# Editing a minibinder against an archaeal Toprim domain protein

Our target is a Toprim domain-containing protein from Archaea.

Target sequence: MSLSRRKFDYILEHVKRLKELSMECPVIVEGARDEQALRAVGVEGEILKVQTAGSVVEFCEGIAARYDEVILFTDLDSAGKRIGKAVKKYLTDKGVKVDDNTAKRLMYALDTAEAENLSKRFEKACRRFRYP

Starting binder sequence: DDDDDPLIQQLHRLFNQYDAASPGGRPAIGRQLERVEAILRRNERRRRRRRRRRRRRRRRRRRRRR

Every structure and outcome here is a computed prediction, and none has been tested by experiment.

## 1. Asp19Glu/Glu34Asp

We begin with two acidic residues of the binder. Asp19, in helix 1, hydrogen-bonds to the target's Ser2 and Ser4, while Glu34, in helix 2, forms a salt bridge with target Arg6. Once Asp19Glu/Glu34Asp is made, the binder is predicted to grip more tightly than the starting design.

Glu19 lies against target Ser2, Leu3, Ser4 and Lys7, adding hydrogen bonds to the backbone of Leu3 and Ser4, and Asp34 keeps the salt bridge. Glutamate's extra reach may help, but we cannot divide the credit. This variant becomes our working design.

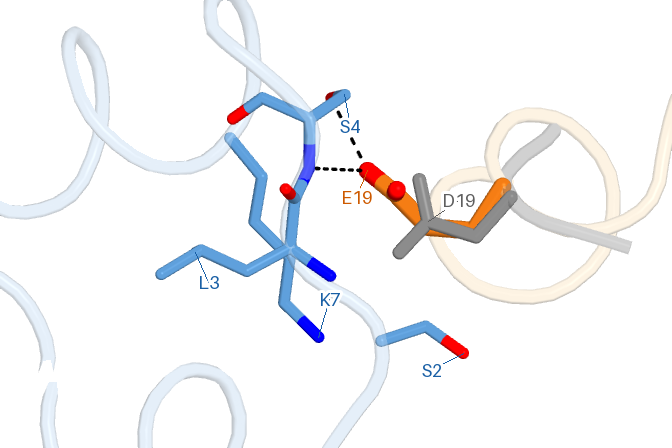
Asp19Glu beside target Ser2, Leu3, Ser4 and Lys7, with the old side chain gray, the new one orange and target residues blue. Throughout, dashed lines are the polar contacts of just the one model drawn; the text goes by what most predictions agree on, which may be fewer bonds.

## 2. Asp5Ile

Early in helix 1, the binder's Asp5 pairs with target Lys104 and hydrogen-bonds to target Tyr108. The thing to know about Asp5Ile is that it leaves the predicted binding about where it was.

Isoleucine gives up both polar links and rests against target Asn101 and Lys104, while binder Gln9 picks up a hydrogen bond to Tyr108. The gains and losses plausibly cancel. Asp5 stays.

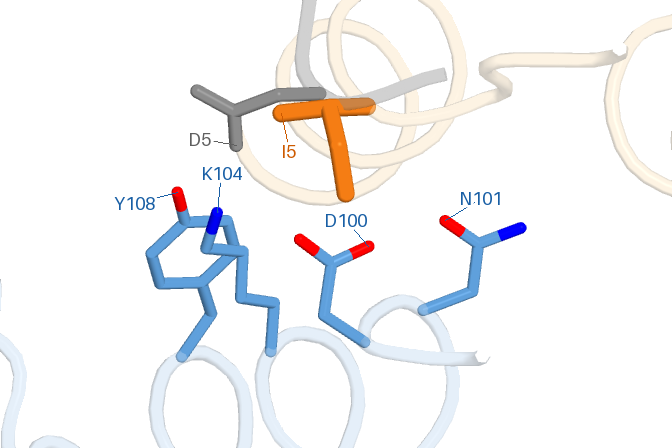
Asp5Ile with target Asp100, Asn101, Lys104 and Tyr108.

## 3. Glu37Asn

Glu37, on binder helix 2, sits near two target charges: Arg105, with which it pairs, and the like-charged Glu13. Set against the working design, Glu37Asn comes out weaker in the prediction.

Asn37 only grazes target Tyr10. Binder Asp4 and Asp5 also lose polar links, although salt bridges appear farther along helix 2. Losing the pairing with Arg105 seems to cost more than any relief from repulsion repays, so we keep Glu37.

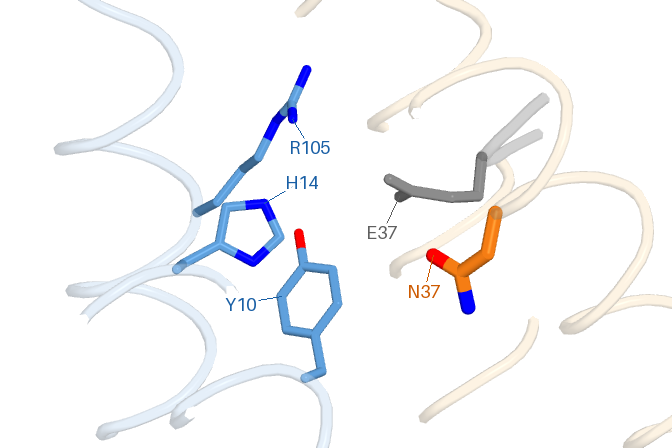
Glu37Asn with target Tyr10, His14 and Arg105.

## 4. Glu44Ser/Arg47Glu

On the same helix, Glu44 also pairs with target Arg105, and Arg47 lies against target Lys97, positive beside positive. Glu44Ser/Arg47Glu is expected to leave binding essentially as is.

Ser44 finds no lasting partner, and Glu47 touches Lys97 without forming a salt bridge. The links from binder Asp5 to target Tyr108 and from binder Arg41 to target Glu13 also go. Removing a repulsion may offset these losses. Neither edit is kept.

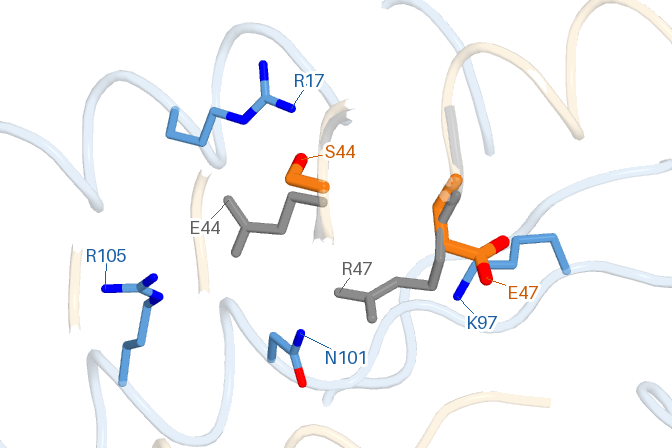
Glu44Ser/Arg47Glu with target Arg17, Lys97, Asn101 and Arg105.

## 5. Arg41Tyr

Now consider binder Arg41 itself, with its salt bridge to target Glu13. The predicted binding outlook for Arg41Tyr is likely neutral.

Tyrosine makes no consistent contact with the target, which suggests that the bridge contributes little. That is common for surface charge pairs, since water competes for both partners. The working design retains Arg41.

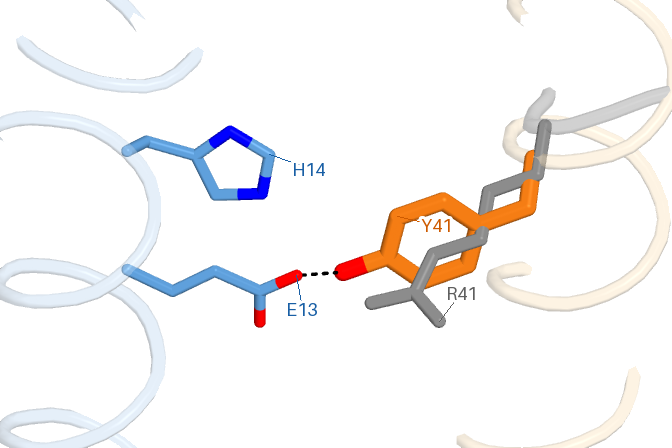
Arg41Tyr with target Glu13 and His14.

## 6. Glu19Arg/Arg41Lys

This variant edits the same binder arginine together with Glu19, which hydrogen-bonds to the target's loop at Leu3 and Ser4. Glu19Arg/Arg41Lys greatly weakens predicted binding.

Arg19 touches only target Ser2, with no hydrogen bonds to the loop, and Lys41 scarcely reaches target Glu13. Because position 41 tolerates tyrosine, suspicion falls on the charge reversal at 19: arginine's side chain cannot accept hydrogen bonds as a carboxylate does. Neither edit is isolated, however, and both are dropped.

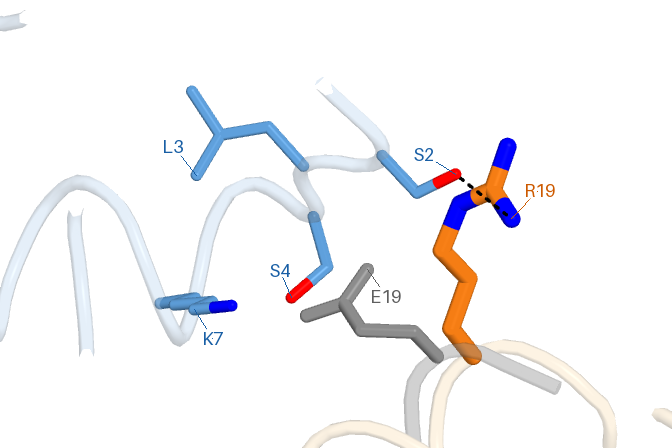
Glu19Arg with target Ser2, Leu3, Ser4 and Lys7.

## 7. Leu11Phe/Arg58Gln

Here we have two distant binder sites. Leu11, in helix 1, rests against target Tyr10, while Arg58, far along helix 2, brushes target Asp68, Lys94 and Gly95. Once Leu11Phe/Arg58Gln is made, the binder is predicted to hold far more loosely than the working design.

This variant cannot be placed reliably on the target, so contacts offer no explanation. A rigid ring might crowd Tyr10, but that is conjecture, and either edit could contribute. We carry neither forward.

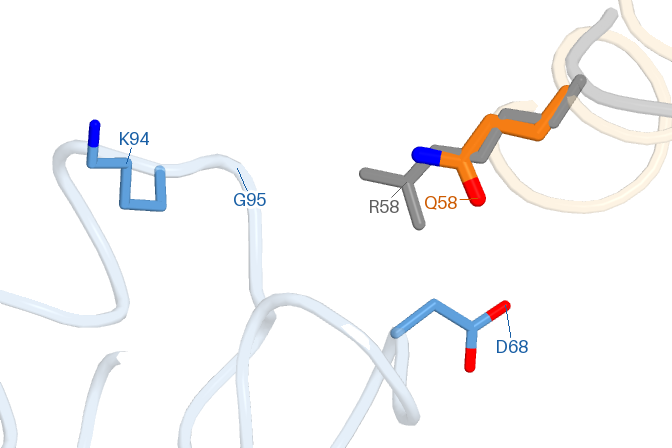
Arg58Gln, with the variant laid onto the earlier design's pose, beside target Asp68, Lys94 and Gly95.

## 8. Leu40Ile

Leu40, on binder helix 2, leans on target Arg105. The thing to know about Leu40Ile is that it strengthens the modelled interaction.

Ile40 itself only skims target Asn101 and Arg105, which hardly explains the gain. Elsewhere, binder Asp3 pairs with target Lys104 and binder Glu44 hydrogen-bonds to Asn101, though binder Arg41 now sits near the like-charged Arg105. Branching closer to the backbone may subtly change how the helices settle. Ile40 joins the working design.

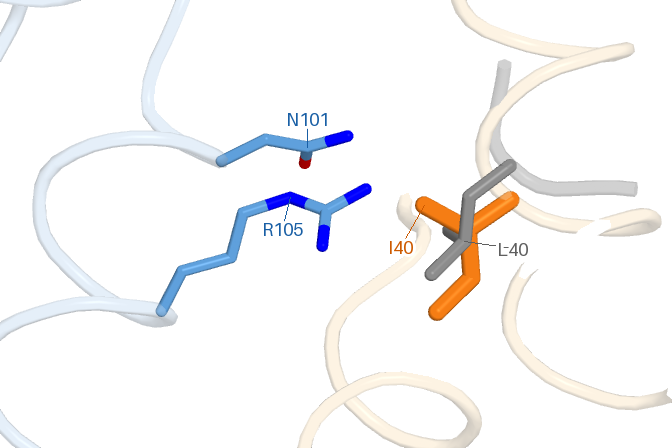
Leu40Ile with target Asn101 and Arg105.

## 9. Asn16Gln

Back on binder helix 1, Asn16 makes only glancing contact with target Lys7. Compared with the working design, Asn16Gln is computed to be roughly equivalent.

The longer amide finds no stable partner, so this position probably lies at the margin of the interface. Asn16 remains.

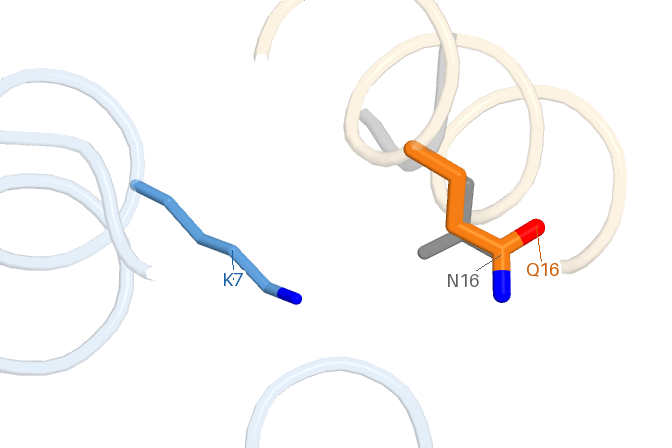
Asn16Gln beside target Lys7.

## 10. Leu33Tyr

Leu33, on binder helix 2, provides a nonpolar surface for target Arg6. Leu33Tyr is expected to weaken binding severely.

Tyrosine still touches Arg6, but notice what happens on helix 1. Binder Tyr18 loses contact with target Ser4 and Arg6, and binder Glu19 loses its hydrogen bond to the backbone of target Leu3. The larger ring seems to disrupt the fit around this end of the target. We keep leucine.

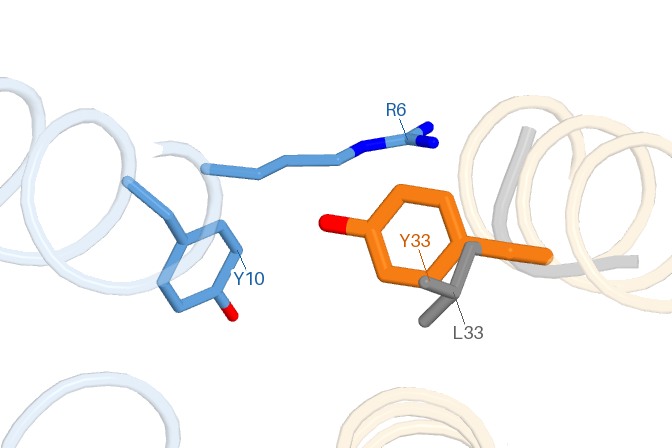
Leu33Tyr with target Arg6 and Tyr10.

## 11. Arg51Trp

In the arginine-rich stretch of binder helix 2, Arg51 lies against target Lys97. For Arg51Trp, the predicted binding outlook is likely positive.

Tryptophan keeps that contact, extends to target Asp68 and hydrogen-bonds to the backbone of target Gly95. Binder Arg48 and Arg58 also settle against Lys97 and Gly95, respectively. The indole plausibly suits this site because it offers a broad, uncharged face to lysine and an NH to the backbone. Trp51 enters the working design.

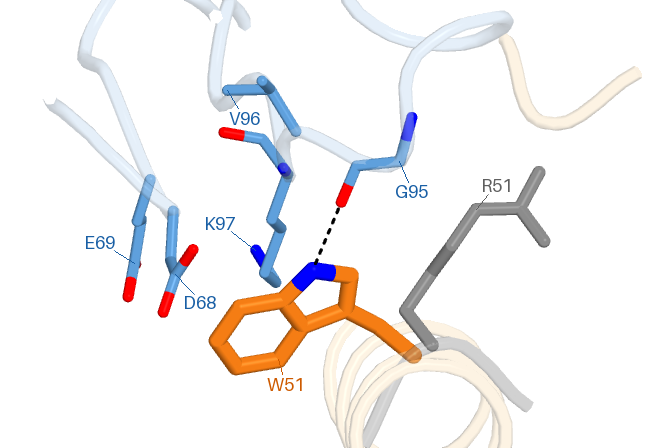
Arg51Trp, with the old binder laid onto the new pose, among target Asp68, Glu69, Gly95, Val96 and Lys97.

## 12. Glu37Asp

We return to binder Glu37 and its salt bridge with target Arg105. Glu37Asp leaves predicted binding practically unchanged.

The shorter acid still makes the bridge, although binder Arg58 lets go of target Gly95. Recall that asparagine, similar in size but neutral, fares worse here, so charge appears to matter more than length. Glu37 stays.

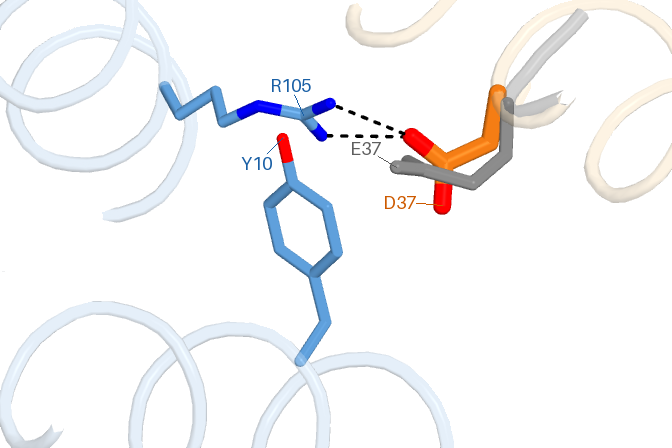
Glu37Asp with target Tyr10 and Arg105.

## 13. Asp5Asn

In the current working design, Asp5 touches target Lys104 and hydrogen-bonds to target Tyr108. Once Asp5Asn is made, the binder is expected to grip about as tightly as before.

Asparagine preserves both contacts, and binder Gln9 adds a hydrogen bond to Tyr108. Together with the isoleucine variant, this suggests that position 5 does not need a charge. The edit is not adopted.

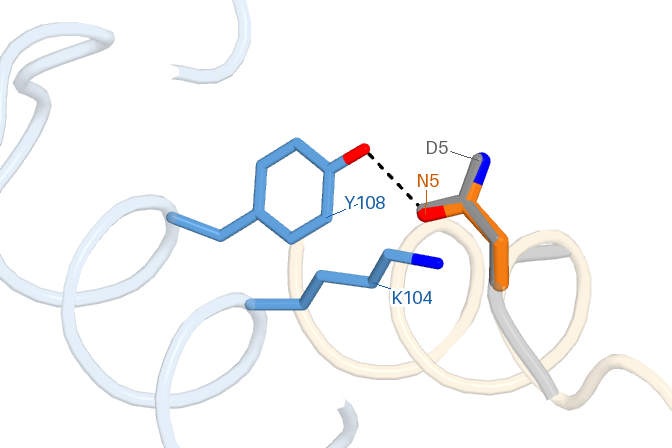
Asp5Asn with target Lys104 and Tyr108.

## 14. Leu11Met

Binder Leu11, resting on target Tyr10, is now edited alone. The thing to know about Leu11Met is that it leaves the modelled binding much the same.

Methionine maintains the Tyr10 contact, probably because a flexible nonpolar chain can fill leucine's space. That does not tell us whether phenylalanine alone would fit. We stay with Leu11.

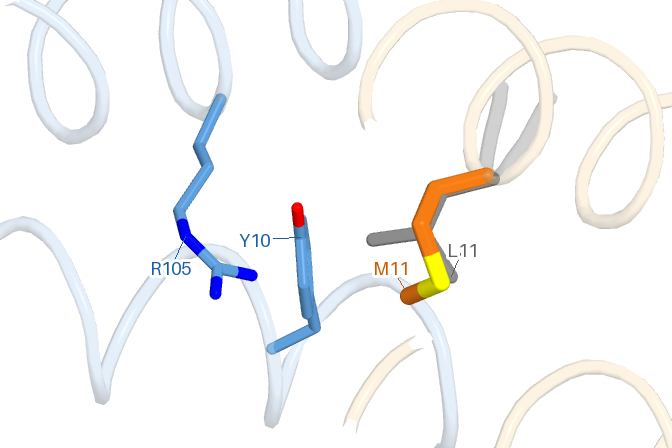
Leu11Met with target Tyr10 and Arg105.

## 15. Glu19Asp/Ile39Leu

Binder Glu19 lies along target Ser2, Leu3 and Ser4, hydrogen-bonding to Ser4, whereas Ile39, on helix 2, has no regular target partner. Against the working design, Glu19Asp/Ile39Leu is predicted to be about equivalent.

Asp19 covers the same loop and hydrogen-bonds to both serines, and Leu39 remains uninvolved. Either acid seems to serve at 19, which cautions us against crediting the first variant's gain to glutamate alone. Neither edit goes forward.

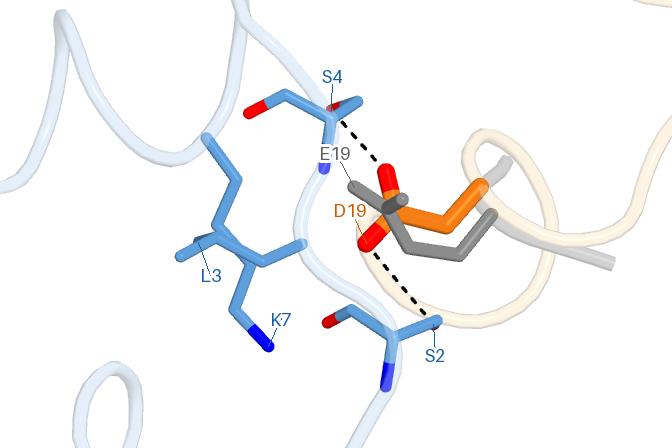
Glu19Asp with target Ser2, Leu3, Ser4 and Lys7.

## 16. Arg58Lys

Binder Arg58 now rests against target Gly95 and hydrogen-bonds to its backbone. Arg58Lys is expected to leave binding about as it is.

Lysine loses those contacts and merely brushes target Lys94, so the Gly95 link from this position appears dispensable. Arg58 is retained.

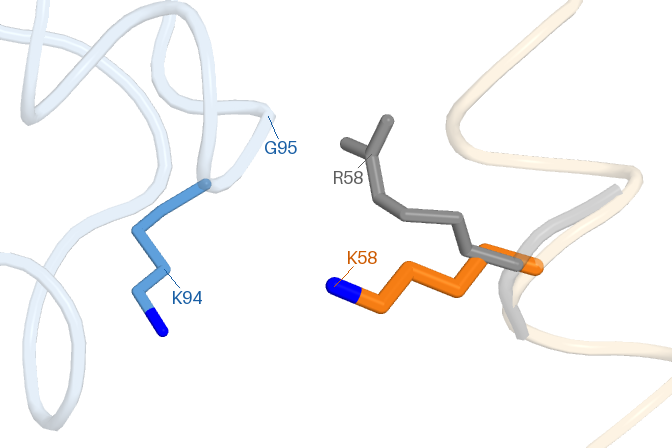
Arg58Lys with target Lys94 and Gly95.

## 17. Ile8Thr/Glu37Arg

Ile8, on binder helix 1, nestles among target Asn101, Lys104, Arg105 and Tyr108, and binder Glu37 pairs with that same Arg105. The predicted binding outlook for Ile8Thr/Glu37Arg is likely negative.

The binder shifts on the target, and its Asp3 and Asp4 change partners. Thr8 hydrogen-bonds to Asn101 and Arg105 but loses Lys104. Arg37 leaves Arg105, touches target Tyr10 and pairs with target Glu13, while approaching the target's positive Arg6. Reduced nonpolar packing and the charge reversal could each contribute. Both edits are dropped.

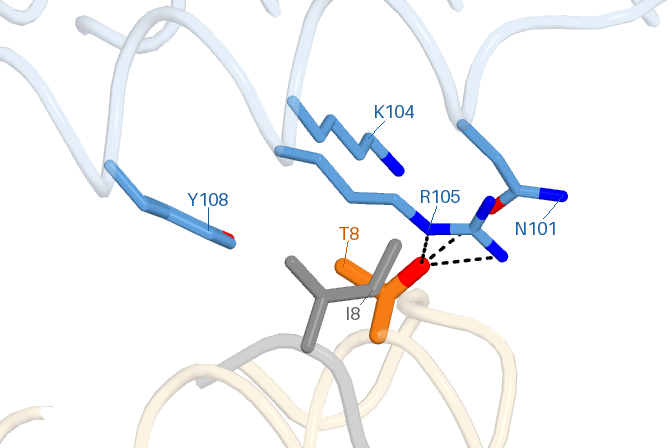
Ile8Thr with target Asn101, Lys104, Arg105 and Tyr108.

## What this target wants from a binder

The overall best design comes from variant 11 and carries Asp19Glu/Glu34Asp/Leu40Ile/Arg51Trp. It is predicted to bind far better than the starting design, with a confidently modelled interface.

Final binder sequence: DDDDDPLIQQLHRLFNQYEAASPGGRPAIGRQLDRVEAIIRRNERRRRRRWRRRRRRRRRRRRRRR

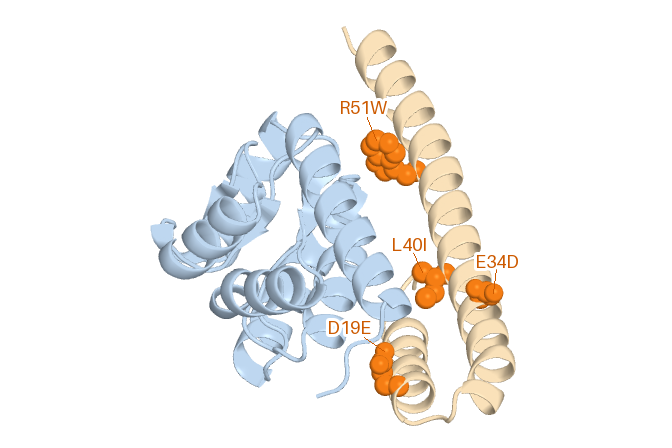
The whole final complex, with the target pale blue, the binder pale orange and side chains that differ from the start as orange spheres.

Along binder helix 1, the predictions favor nonpolar packing: Ile8 against the target helix bearing Arg105 and Tyr108, and leucine or methionine at 11 against target Tyr10. Binder His12, Phe15 and Tyr18 extend that surface, though no variant edits them.

Around this core, they favor acids of either length at binder position 19, for the target's Ser2 to Ser4 loop, and at 37, for target Arg105. Target Arg6 is met by binder Asp34 and Leu33. Isoleucine is preferred to leucine at binder position 40, and tryptophan to arginine at 51, where it meets target Asp68, Gly95 and Lys97. Binder positions 5, 16, 41 and 58 tolerate the single edits tried.

The predictions argue against a bulky tyrosine at 33 and against removing the negative charge at 37. With less certainty, because these edits come in pairs, they also discourage arginine at 19 or 37, threonine at 8 and the combination Leu11Phe/Arg58Gln.